Changing a nanobody against a Nitrospirota toxin

The target is a toxin from Nitrospirota, or possibly one domain of it.

Target sequence: MVVNWDNDKNLQLKKERDITFEQVLIAIETGGLLDILDHPSKEGYPDQVVFLVRVNDYVYAVPTVIKKEEFFLKTIYPSRKYTDLYLPGNRRKKYED

Starting nanobody, numbered sequentially along its chain: QVQLVESGGGSVQAGGSLRLSCAASGNTPGVHVMGWFRQGPGKEREGVASILIKGDITYYTDSVKGRFTISQDNAKNTIYLQMNSLKPEDTAMYFCAGLTLLGLGDLAVSSALYWGRGTQVTVSS

Computed backbone of the complex, before any changes:
């Protein structure tokens, strides 16, 4: 499988959220993939999953389209919920809720 | 320690069906995909089918599409291979494997982190 993303979206994520798809890919390859969830709207998105990925002591939700031979990373959401769940006692607040 | 235990192999006539099972026990760090591989006499081991453990997304090698179905029961840490319309060419030792995430769809031996001992499937004409 190869991993792809939209380059304009990646630039936007870096500017607005201080996170990139390259950081997500590195985390996946280095043991940072914590879980894979069904997409919340599975009926509308049957080929999509959500990767839960740890980067820099924070957990991100990464909606991903799975196609033949490709993982397409759509975006990166910081997740306070899953950061509290997987990294208990982490008091670093990178993002306001 | 990780153990993958296959069962359900046997002999069957062409056109018949078999269902393989693979039960996983122990910790499987780095495993996000389960797969079935096979090795026929004098041949290299090849991927047959794979499944994403947390997502039920499946892939098949072309020669088995429409005949074989991979499935899982996460409560039992078990995967299955339903093999229908069996052909003599399907005769092989079948192996269960635990794979890395990027092993989904590749069906590549190099993506396997853990292997079972295998179960023999023999299809007579």
């Amino acid at each position: 499988m190869v991993v792809n993303w939209d380059n304009d979206k990646n630039l936007q994520l870096k500017k607005e959220r201080d996170i990139t798809f390259e950081q997500v890919l590195i985390a996946i390859e280095t043991g940072g993939l914590l879980d894979i969830l069904d997409h919340p709207s599975k009926e509308g998105y049957p080929d999509q999953v959500v990767f839960l990925v740890r980067v820099n002591d924070y957990v991100y939700a990464v909606p991903t389209v799975i196609k033949k031979e490709e993982f397409f990373l759509k975006t990166i959401y910081p997740s306070r919920k899953y950061t509290d769940l997987y990294l208990p006692g982490n008091r670093r607040k990178k993002y306001e809720d | 320690q990780v153990q993958l235990v296959e069962s359900g192999g046997g002999s069957v006539q062409a056109g018949g069906s078999l269902r393989l099972s693979c039960a996983a026990s122990g910790n499987t760090p780095g495993v996000h995909v389960m797969g079935w591989f096979r090795q026929g006499p004098g041949k290299e081991r090849e991927g047959v089918a794979s499944i994403l453990i947390k997502g039920d997304i499946t892939y098949y090698t072309d020669s088995v599409k429409g005949r074989f179905t991979i499935s899982q029961d996460n409560a039992k840490n078990t995967i299955y291979l339903q093999m229908n319309s069996l052909k003599p060419e399907d005769t092989a030792m079948y192996f269960c494997a635990g794979l890395t995430l990027l092993g989904l769809g590749d069906l590549a031996v190099s993506s396997a982190l853990y292997w079972g001992r295998g179960t023999q499937v023999t299809v007579s004409s």

All structures and binding effects here are computed estimates that have not been tested by experiment.

What happens when the nanobody's Gly105 changes to Tyr? This CDR3 glycine only grazes the target's Met1. Predicted affinity holds about level, so the starting design remains the baseline, the best design so far. The new ring reaches the target's Ile66, Glu69 and Phe71, but the nanobody's Tyr59 shifts toward Glu69, giving up a hydrogen bond to the target's Lys67 backbone and contact with its Lys68. Gains and losses may cancel.

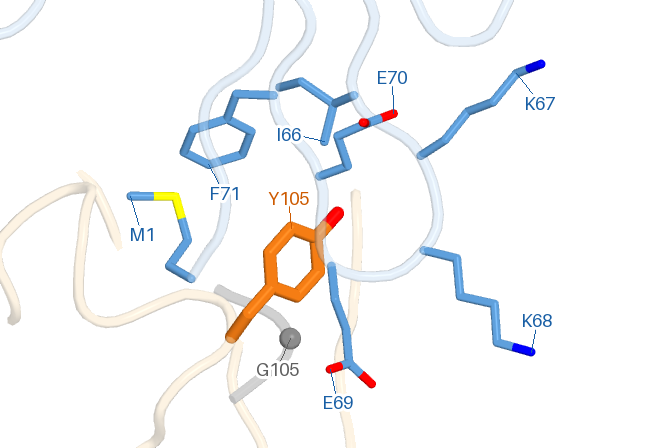
Gly105 to Tyr near the target's Met1, Ile66, Glu69 and Phe71, with the old side chain gray, the new one orange and target residues blue. These views use one predicted model apiece and draw its polar contacts as dashes; the discussion ignores those that don't recur across predictions.

How does the design respond to Leu101 to Ser together with Leu104 to Glu? Both CDR3 leucines touch the target's Phe71, and Leu101 also meets its Leu33 and Phe51. Predicted affinity falls sharply, and no reliable binding arrangement emerges. Polar side chains probably suit this oily patch poorly, though the two mutations cannot be judged separately.

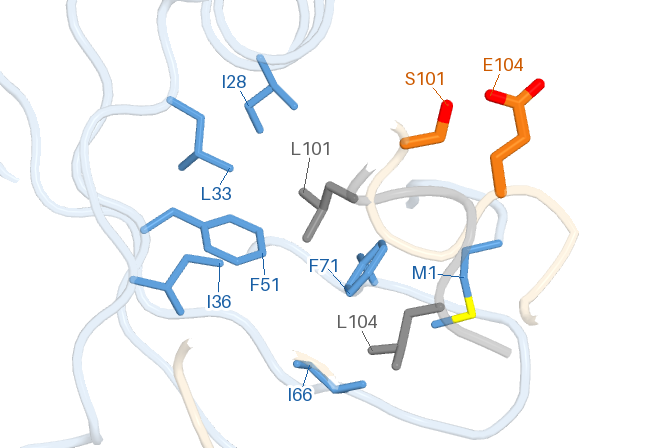
Leu101 to Ser and Leu104 to Glu, overlaid on the baseline pose near the target's Leu33, Phe51 and Phe71.

What about Ile57 to Asn, in CDR2? The isoleucine rests against the target's Ile66. The variant is superior by the score and becomes the baseline. Asparagine touches the same Ile66, so the contacts do not explain the gain.

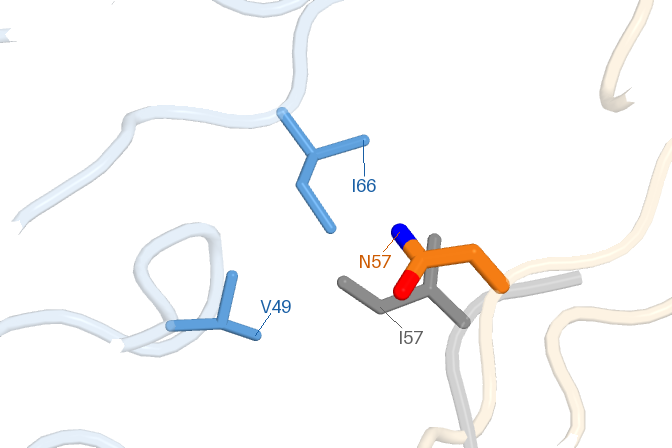
Ile57 to Asn beside the target's Val49 and Ile66.

What do Leu101 to Ile and Asp106 to Ile do as a pair? Leu101 sits against the target's Leu33, Phe51 and Phe71, while Asp106 now just brushes its Met1. The predicted effect is negative, and both mutations are dropped. Ile101 keeps all those partners and Ile106 leans on Met1. Isoleucine branches closer to the backbone and may fit differently, or the aspartate may be missed.

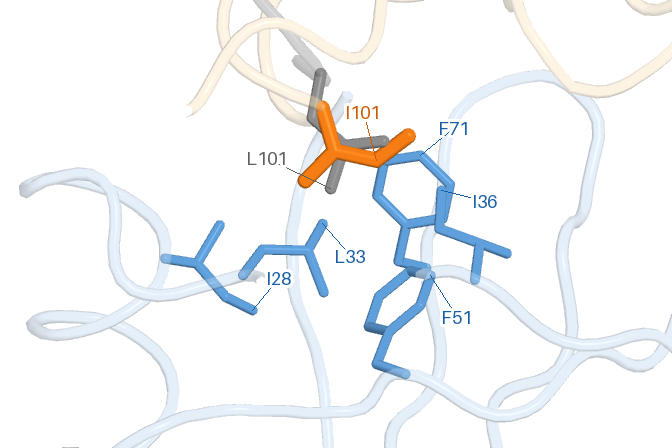
Leu101 to Ile among the target's Leu33, Phe51 and Phe71.

How does Leu104 to Phe fare? In this baseline the leucine touches the target's Met1 and Phe71. Predicted affinity falls. The ring keeps Phe71 but exchanges Met1 for Ile66. Elsewhere, the nanobody's Tyr59 loses the target's Lys68, and the nanobody's Asp56 comes near the like charge of the target's Asp38. The extra bulk may nudge the whole nanobody into a poorer position.

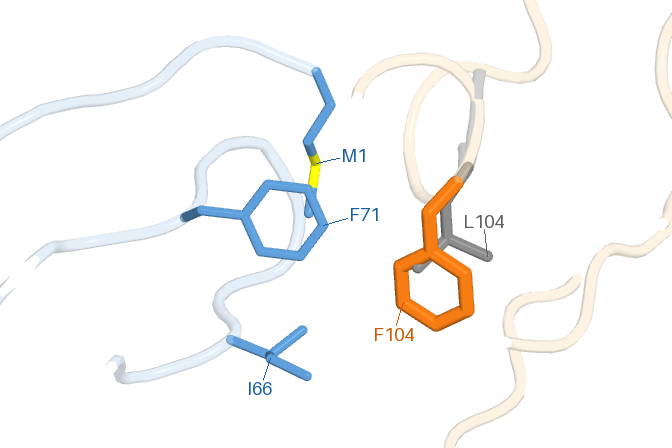
Leu104 to Phe with the target's Met1, Ile66 and Phe71.

What does Asp106 to Tyr do by itself? The aspartate has only a faint contact with the target's Met1. This variant is inferior by the score. Tyrosine lies against Met1, as isoleucine did, again without an overall benefit. Aspartate hydrogen bonds to the Met1 backbone in the starting model, so a small polar group may be more useful here than added surface.

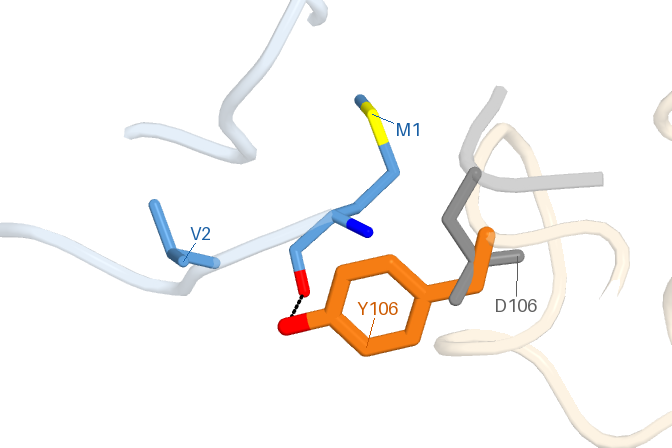
Asp106 to Tyr next to the target's Met1 and Val2.

Does Leu101 to Met make a difference? The leucine nestles among the target's Leu33, Phe51 and Phe71. Predicted affinity falls steeply, and the nanobody can no longer be placed with confidence. Methionine is hydrophobic and similar in size, but unbranched and more flexible, which suggests that this site depends on shape as well as oiliness.

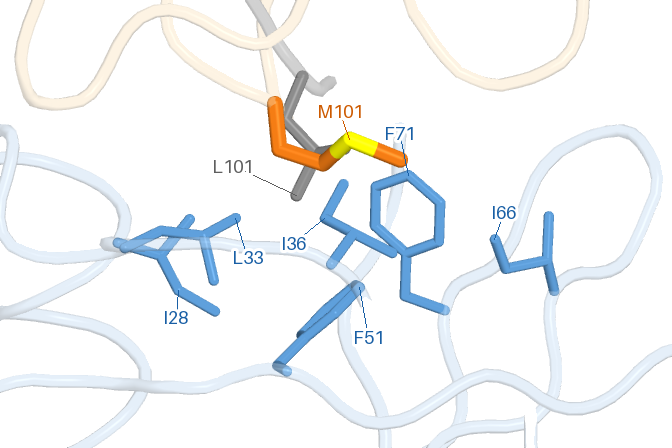
Leu101 to Met near the target's Leu33, Phe51 and Phe71.

And Leu101 to Phe? This puts a ring in place of the leucine touching the target's Leu33, Phe51 and Phe71. The predicted effect is negative, though milder than with methionine. Phenylalanine keeps those contacts and adds the target's Ile28. However, the nanobody's Leu102 loses its backbone hydrogen bond to the target's Met1, and its Lys54 and Tyr59 lose the target's Ile36 and Lys68, respectively. Making room for the ring seems to disturb the wider interface.

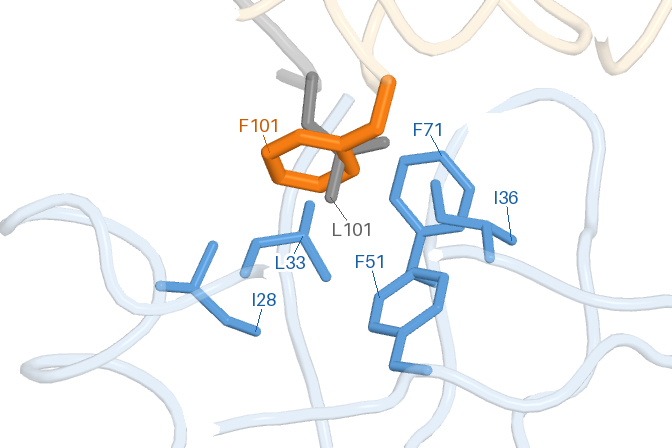
Leu101 to Phe among the target's Ile28, Leu33, Phe51 and Phe71.

What follows from Lys54 to Leu? This CDR2 lysine forms a salt bridge with the target's Asp35 and lies along its Ile36. The variant is far inferior by the score, with no dependable model of the complex. Leucine could in principle cover Ile36, but it has no charge to offer Asp35, so the lost salt bridge is the likely cause.

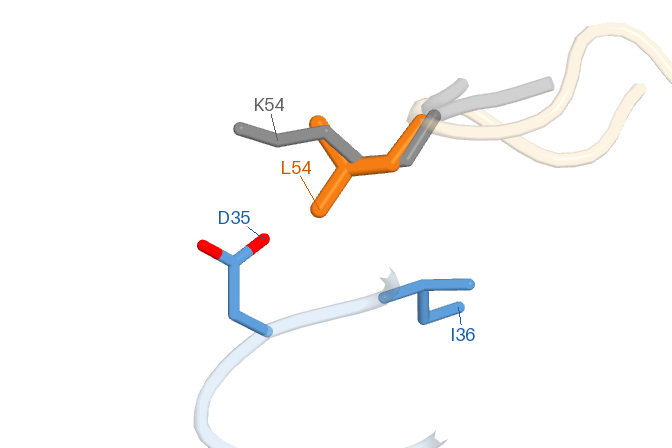
Lys54 to Leu beside the target's Asp35 and Ile36.

Where does Gly105 to Lys lead? The glycine makes only glancing contact with the target's Met1. Predicted affinity falls a long way, and the binding position becomes uncertain. Size alone is an unlikely reason, since tyrosine was tolerated. A positive charge may be unwelcome near the target's Lys67 and Lys68, even with its Glu69 close by.

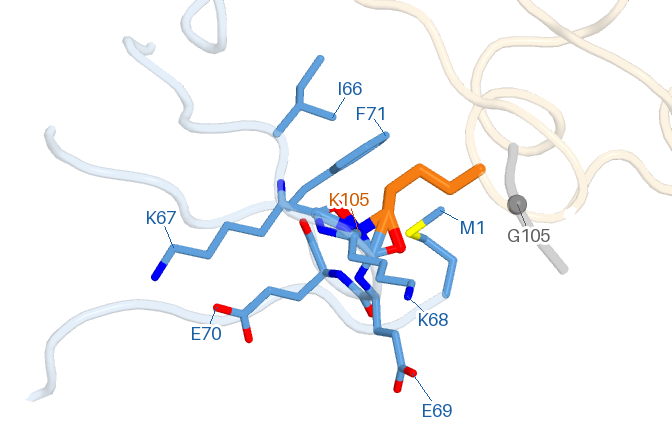
Gly105 to Lys near the target's Met1, Lys67, Lys68 and Glu69.

How about Gly105 to Ala? This adds a methyl group to the same glycine at the edge of the target's Met1. Predicted affinity rises, and Ala105 joins Asn57 in the baseline. The alanine sits against the target's Met1 and Glu69. It probably fills a small gap without tyrosine's bulk or lysine's charge, and it may also steady the loop, since alanine allows fewer backbone conformations than glycine.

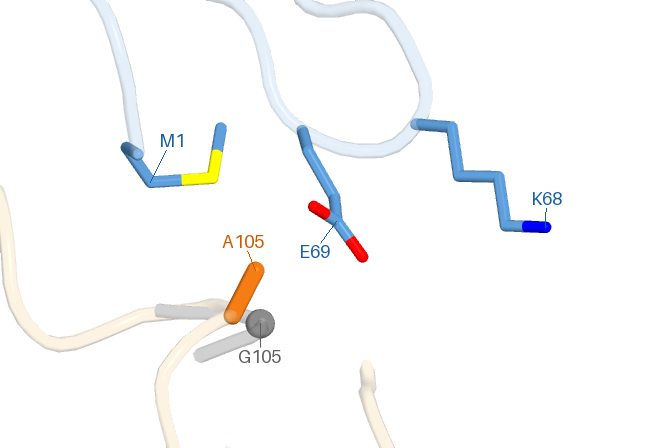
Gly105 to Ala with the target's Met1, Lys68 and Glu69.

What comes of combining Leu101 to Thr with Leu104 to Pro? Between them, these leucines cover the target's Met1, Leu33, Phe51 and Phe71. The predicted effect is strongly negative, and the model offers no trustworthy contacts. Threonine is smaller and more polar than leucine, while proline restricts the backbone. Either could spoil the fit of CDR3.

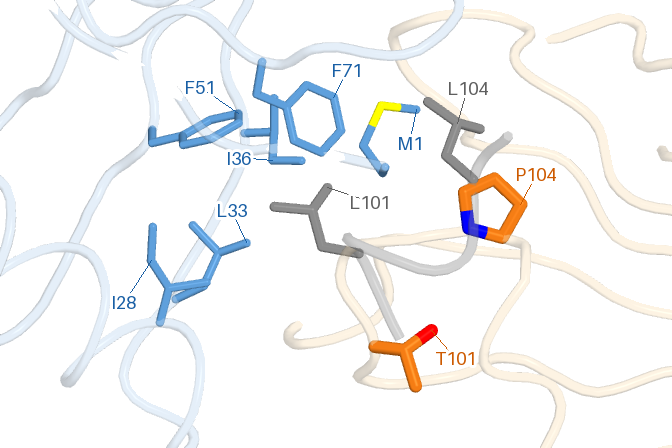
Leu101 to Thr and Leu104 to Pro near the target's Met1, Leu33, Phe51 and Phe71.

Does Asp56 to Gly matter? This CDR2 aspartate has no consistent partner on the target. Predicted affinity is essentially unchanged, and the baseline stands. Glycine finds no partner either, although the nanobody's Leu52 takes over from Lys54 in touching the target's Ile36. The side chain at position 56 appears to contribute little.

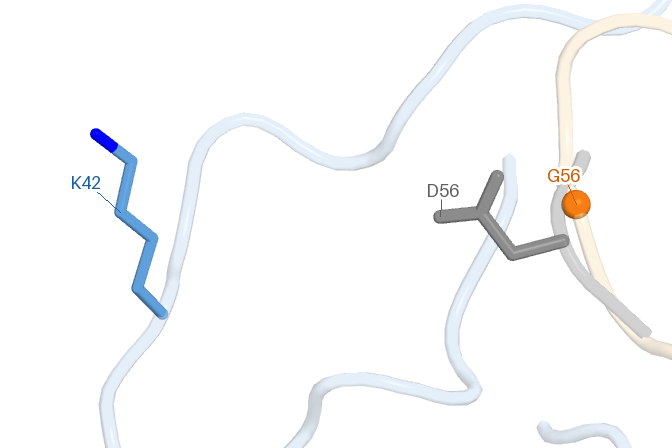
Asp56 to Gly, shown with the target's Lys42.

What if Leu101 to Ile is paired with Asp106 to Pro? Leu101 contacts the target's Leu33, Phe51 and Phe71, and in this baseline Asp106 hydrogen bonds to the backbone of its Met1. Predicted affinity falls heavily, leaving no convincing bound structure. Ile101 kept its contacts when paired with Ile106, so suspicion falls on proline, which cannot make aspartate's hydrogen bond and may bend the loop. This step does not isolate it, however.

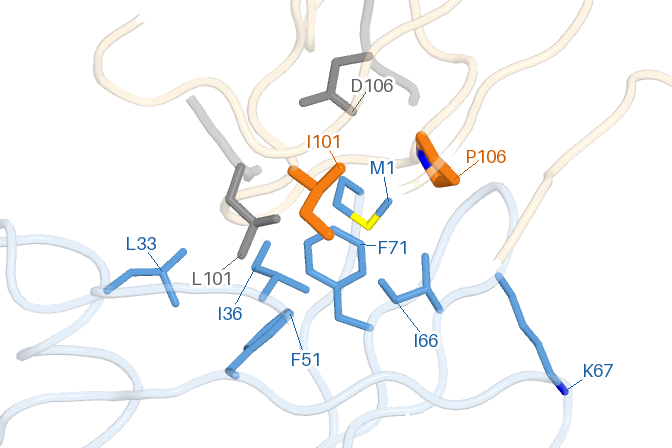
Leu101 to Ile and Asp106 to Pro near the target's Met1, Leu33, Phe51 and Phe71.

How does Lys54 to Leu behave with Ala105 in place? The lysine still pairs with the target's Asp35 and touches its Ile36. Once again the variant is far inferior by the score and cannot be positioned reliably. Seeing this in both backgrounds strengthens the inference that the charge pair anchors CDR2.

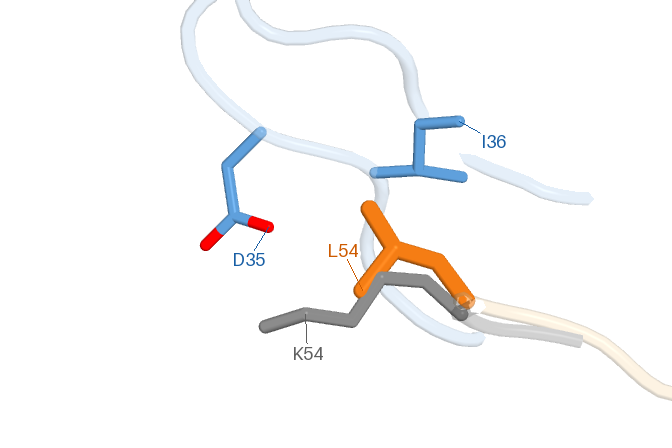
Lys54 to Leu, overlaid on the baseline pose beside the target's Asp35 and Ile36.

What is the effect of Leu102 to Trp? This CDR3 leucine touches the target's Phe71, and its backbone hydrogen bonds to that of the target's Met1. The predicted effect is about neutral, so leucine stays. Tryptophan spreads across the target's Val3, Leu25, Ile28, Glu29 and Phe71, but the backbone bond disappears. The target's Ile36 again passes from the nanobody's Lys54 to Leu52. The broader contact may only repay the lost bond.

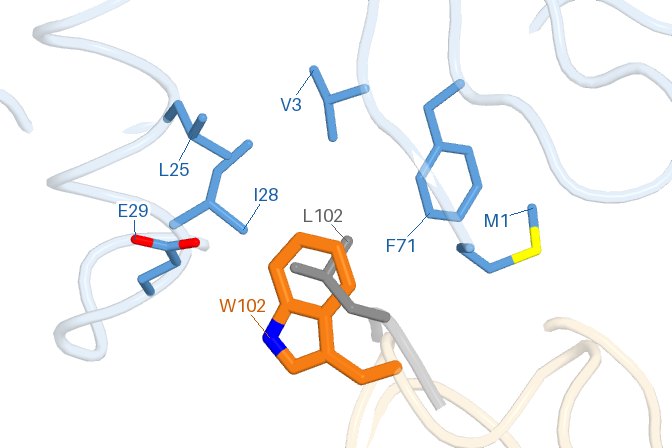
Leu102 to Trp with the target's Met1, Val3, Leu25, Ile28, Glu29 and Phe71.

What does His32 to Asn change? This CDR1 histidine lies against the target's Leu33. Predicted affinity falls, and the mutation is discarded. Asparagine still reaches Leu33, but the nanobody's Ala105 loses the target's Glu69, and Leu52 replaces Lys54 against the target's Ile36. Histidine's ring may cover this hydrophobic spot better than a smaller amide does.

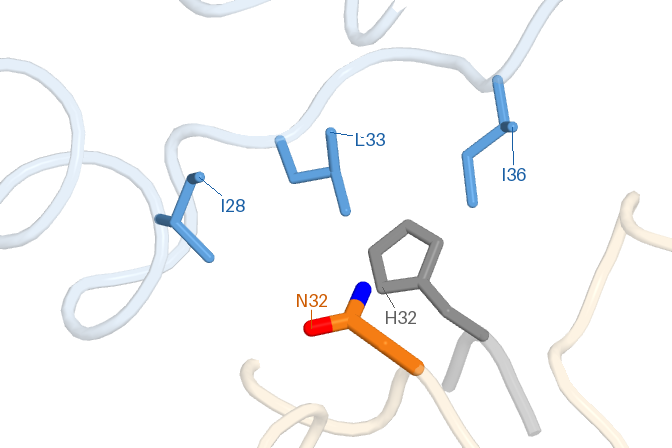
His32 to Asn near the target's Ile28, Leu33 and Ile36.

What happens with Pro29 to Ser, in CDR1, plus Gly55 to Val, in CDR2? Neither original residue has a lasting contact with the target. The predicted effect is positive, and both mutations enter the baseline. Ser29 only skims the target's Leu34, whereas Val55 settles against its Ile36 and Val49. The nanobody's Leu52 also touches Ile36, in place of Lys54. Valine's new hydrophobic contact is a plausible explanation, but neither mutation was tried alone.

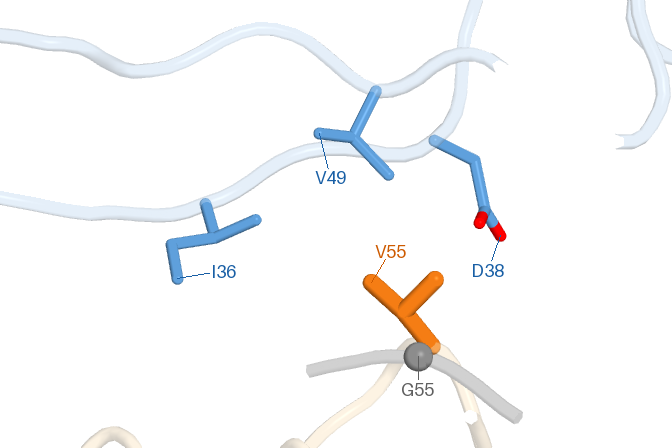
Gly55 to Val beside the target's Ile36, Asp38 and Val49.

That design is the best overall, carrying Pro29 to Ser, Gly55 to Val, Ile57 to Asn and Gly105 to Ala. It is far superior to the starting nanobody by the score, although its modeled interface is only moderately confident.

Final sequence: QVQLVESGGGSVQAGGSLRLSCAASGNTSGVHVMGWFRQGPGKEREGVASILIKVDNTYYTDSVKGRFTISQDNAKNTIYLQMNSLKPEDTAMYFCAGLTLLGLADLAVSSALYWGRGTQVTVSS

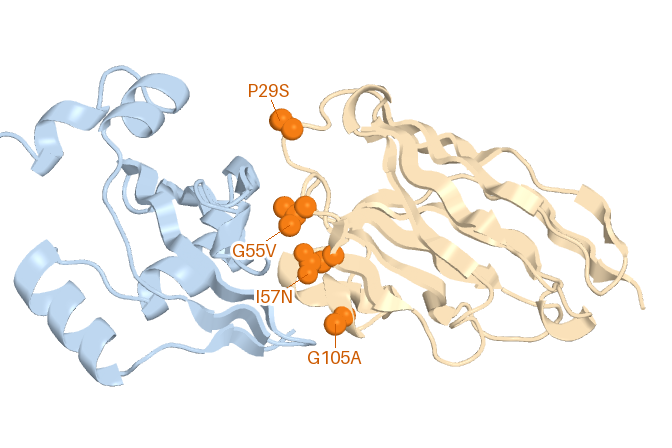
The final complex, with the target pale blue, the nanobody pale orange and the side chains that differ from the start as orange spheres.

For this target, the predictions favor a closely fitted hydrophobic CDR3 over the toxin's Leu33, Phe51 and Phe71. The nanobody's position 101 prefers leucine, with even methionine or phenylalanine a setback, and position 104 prefers leucine to phenylalanine. Position 102 accepts tryptophan but gains nothing over leucine and its backbone bond to the toxin's Met1. Beside Met1, the favored residues are a small alanine at 105 and a hydrogen-bonding aspartate at 106.

In the other loops, the models favor the nanobody's Lys54 opposite the toxin's Asp35, and its His32 against the toxin's Leu33. Its Leu52 and Val55 provide nonpolar cover for the toxin's Ile36, Tyr59 meets the toxin's Lys68, and asparagine at 57 outperforms isoleucine for reasons that remain unclear. The predictions argue against removing the charge at 54, adding lysine at 105, bringing polar residues or proline into the hydrophobic stretch of CDR3, and enlarging side chains at the expense of existing hydrogen bonds.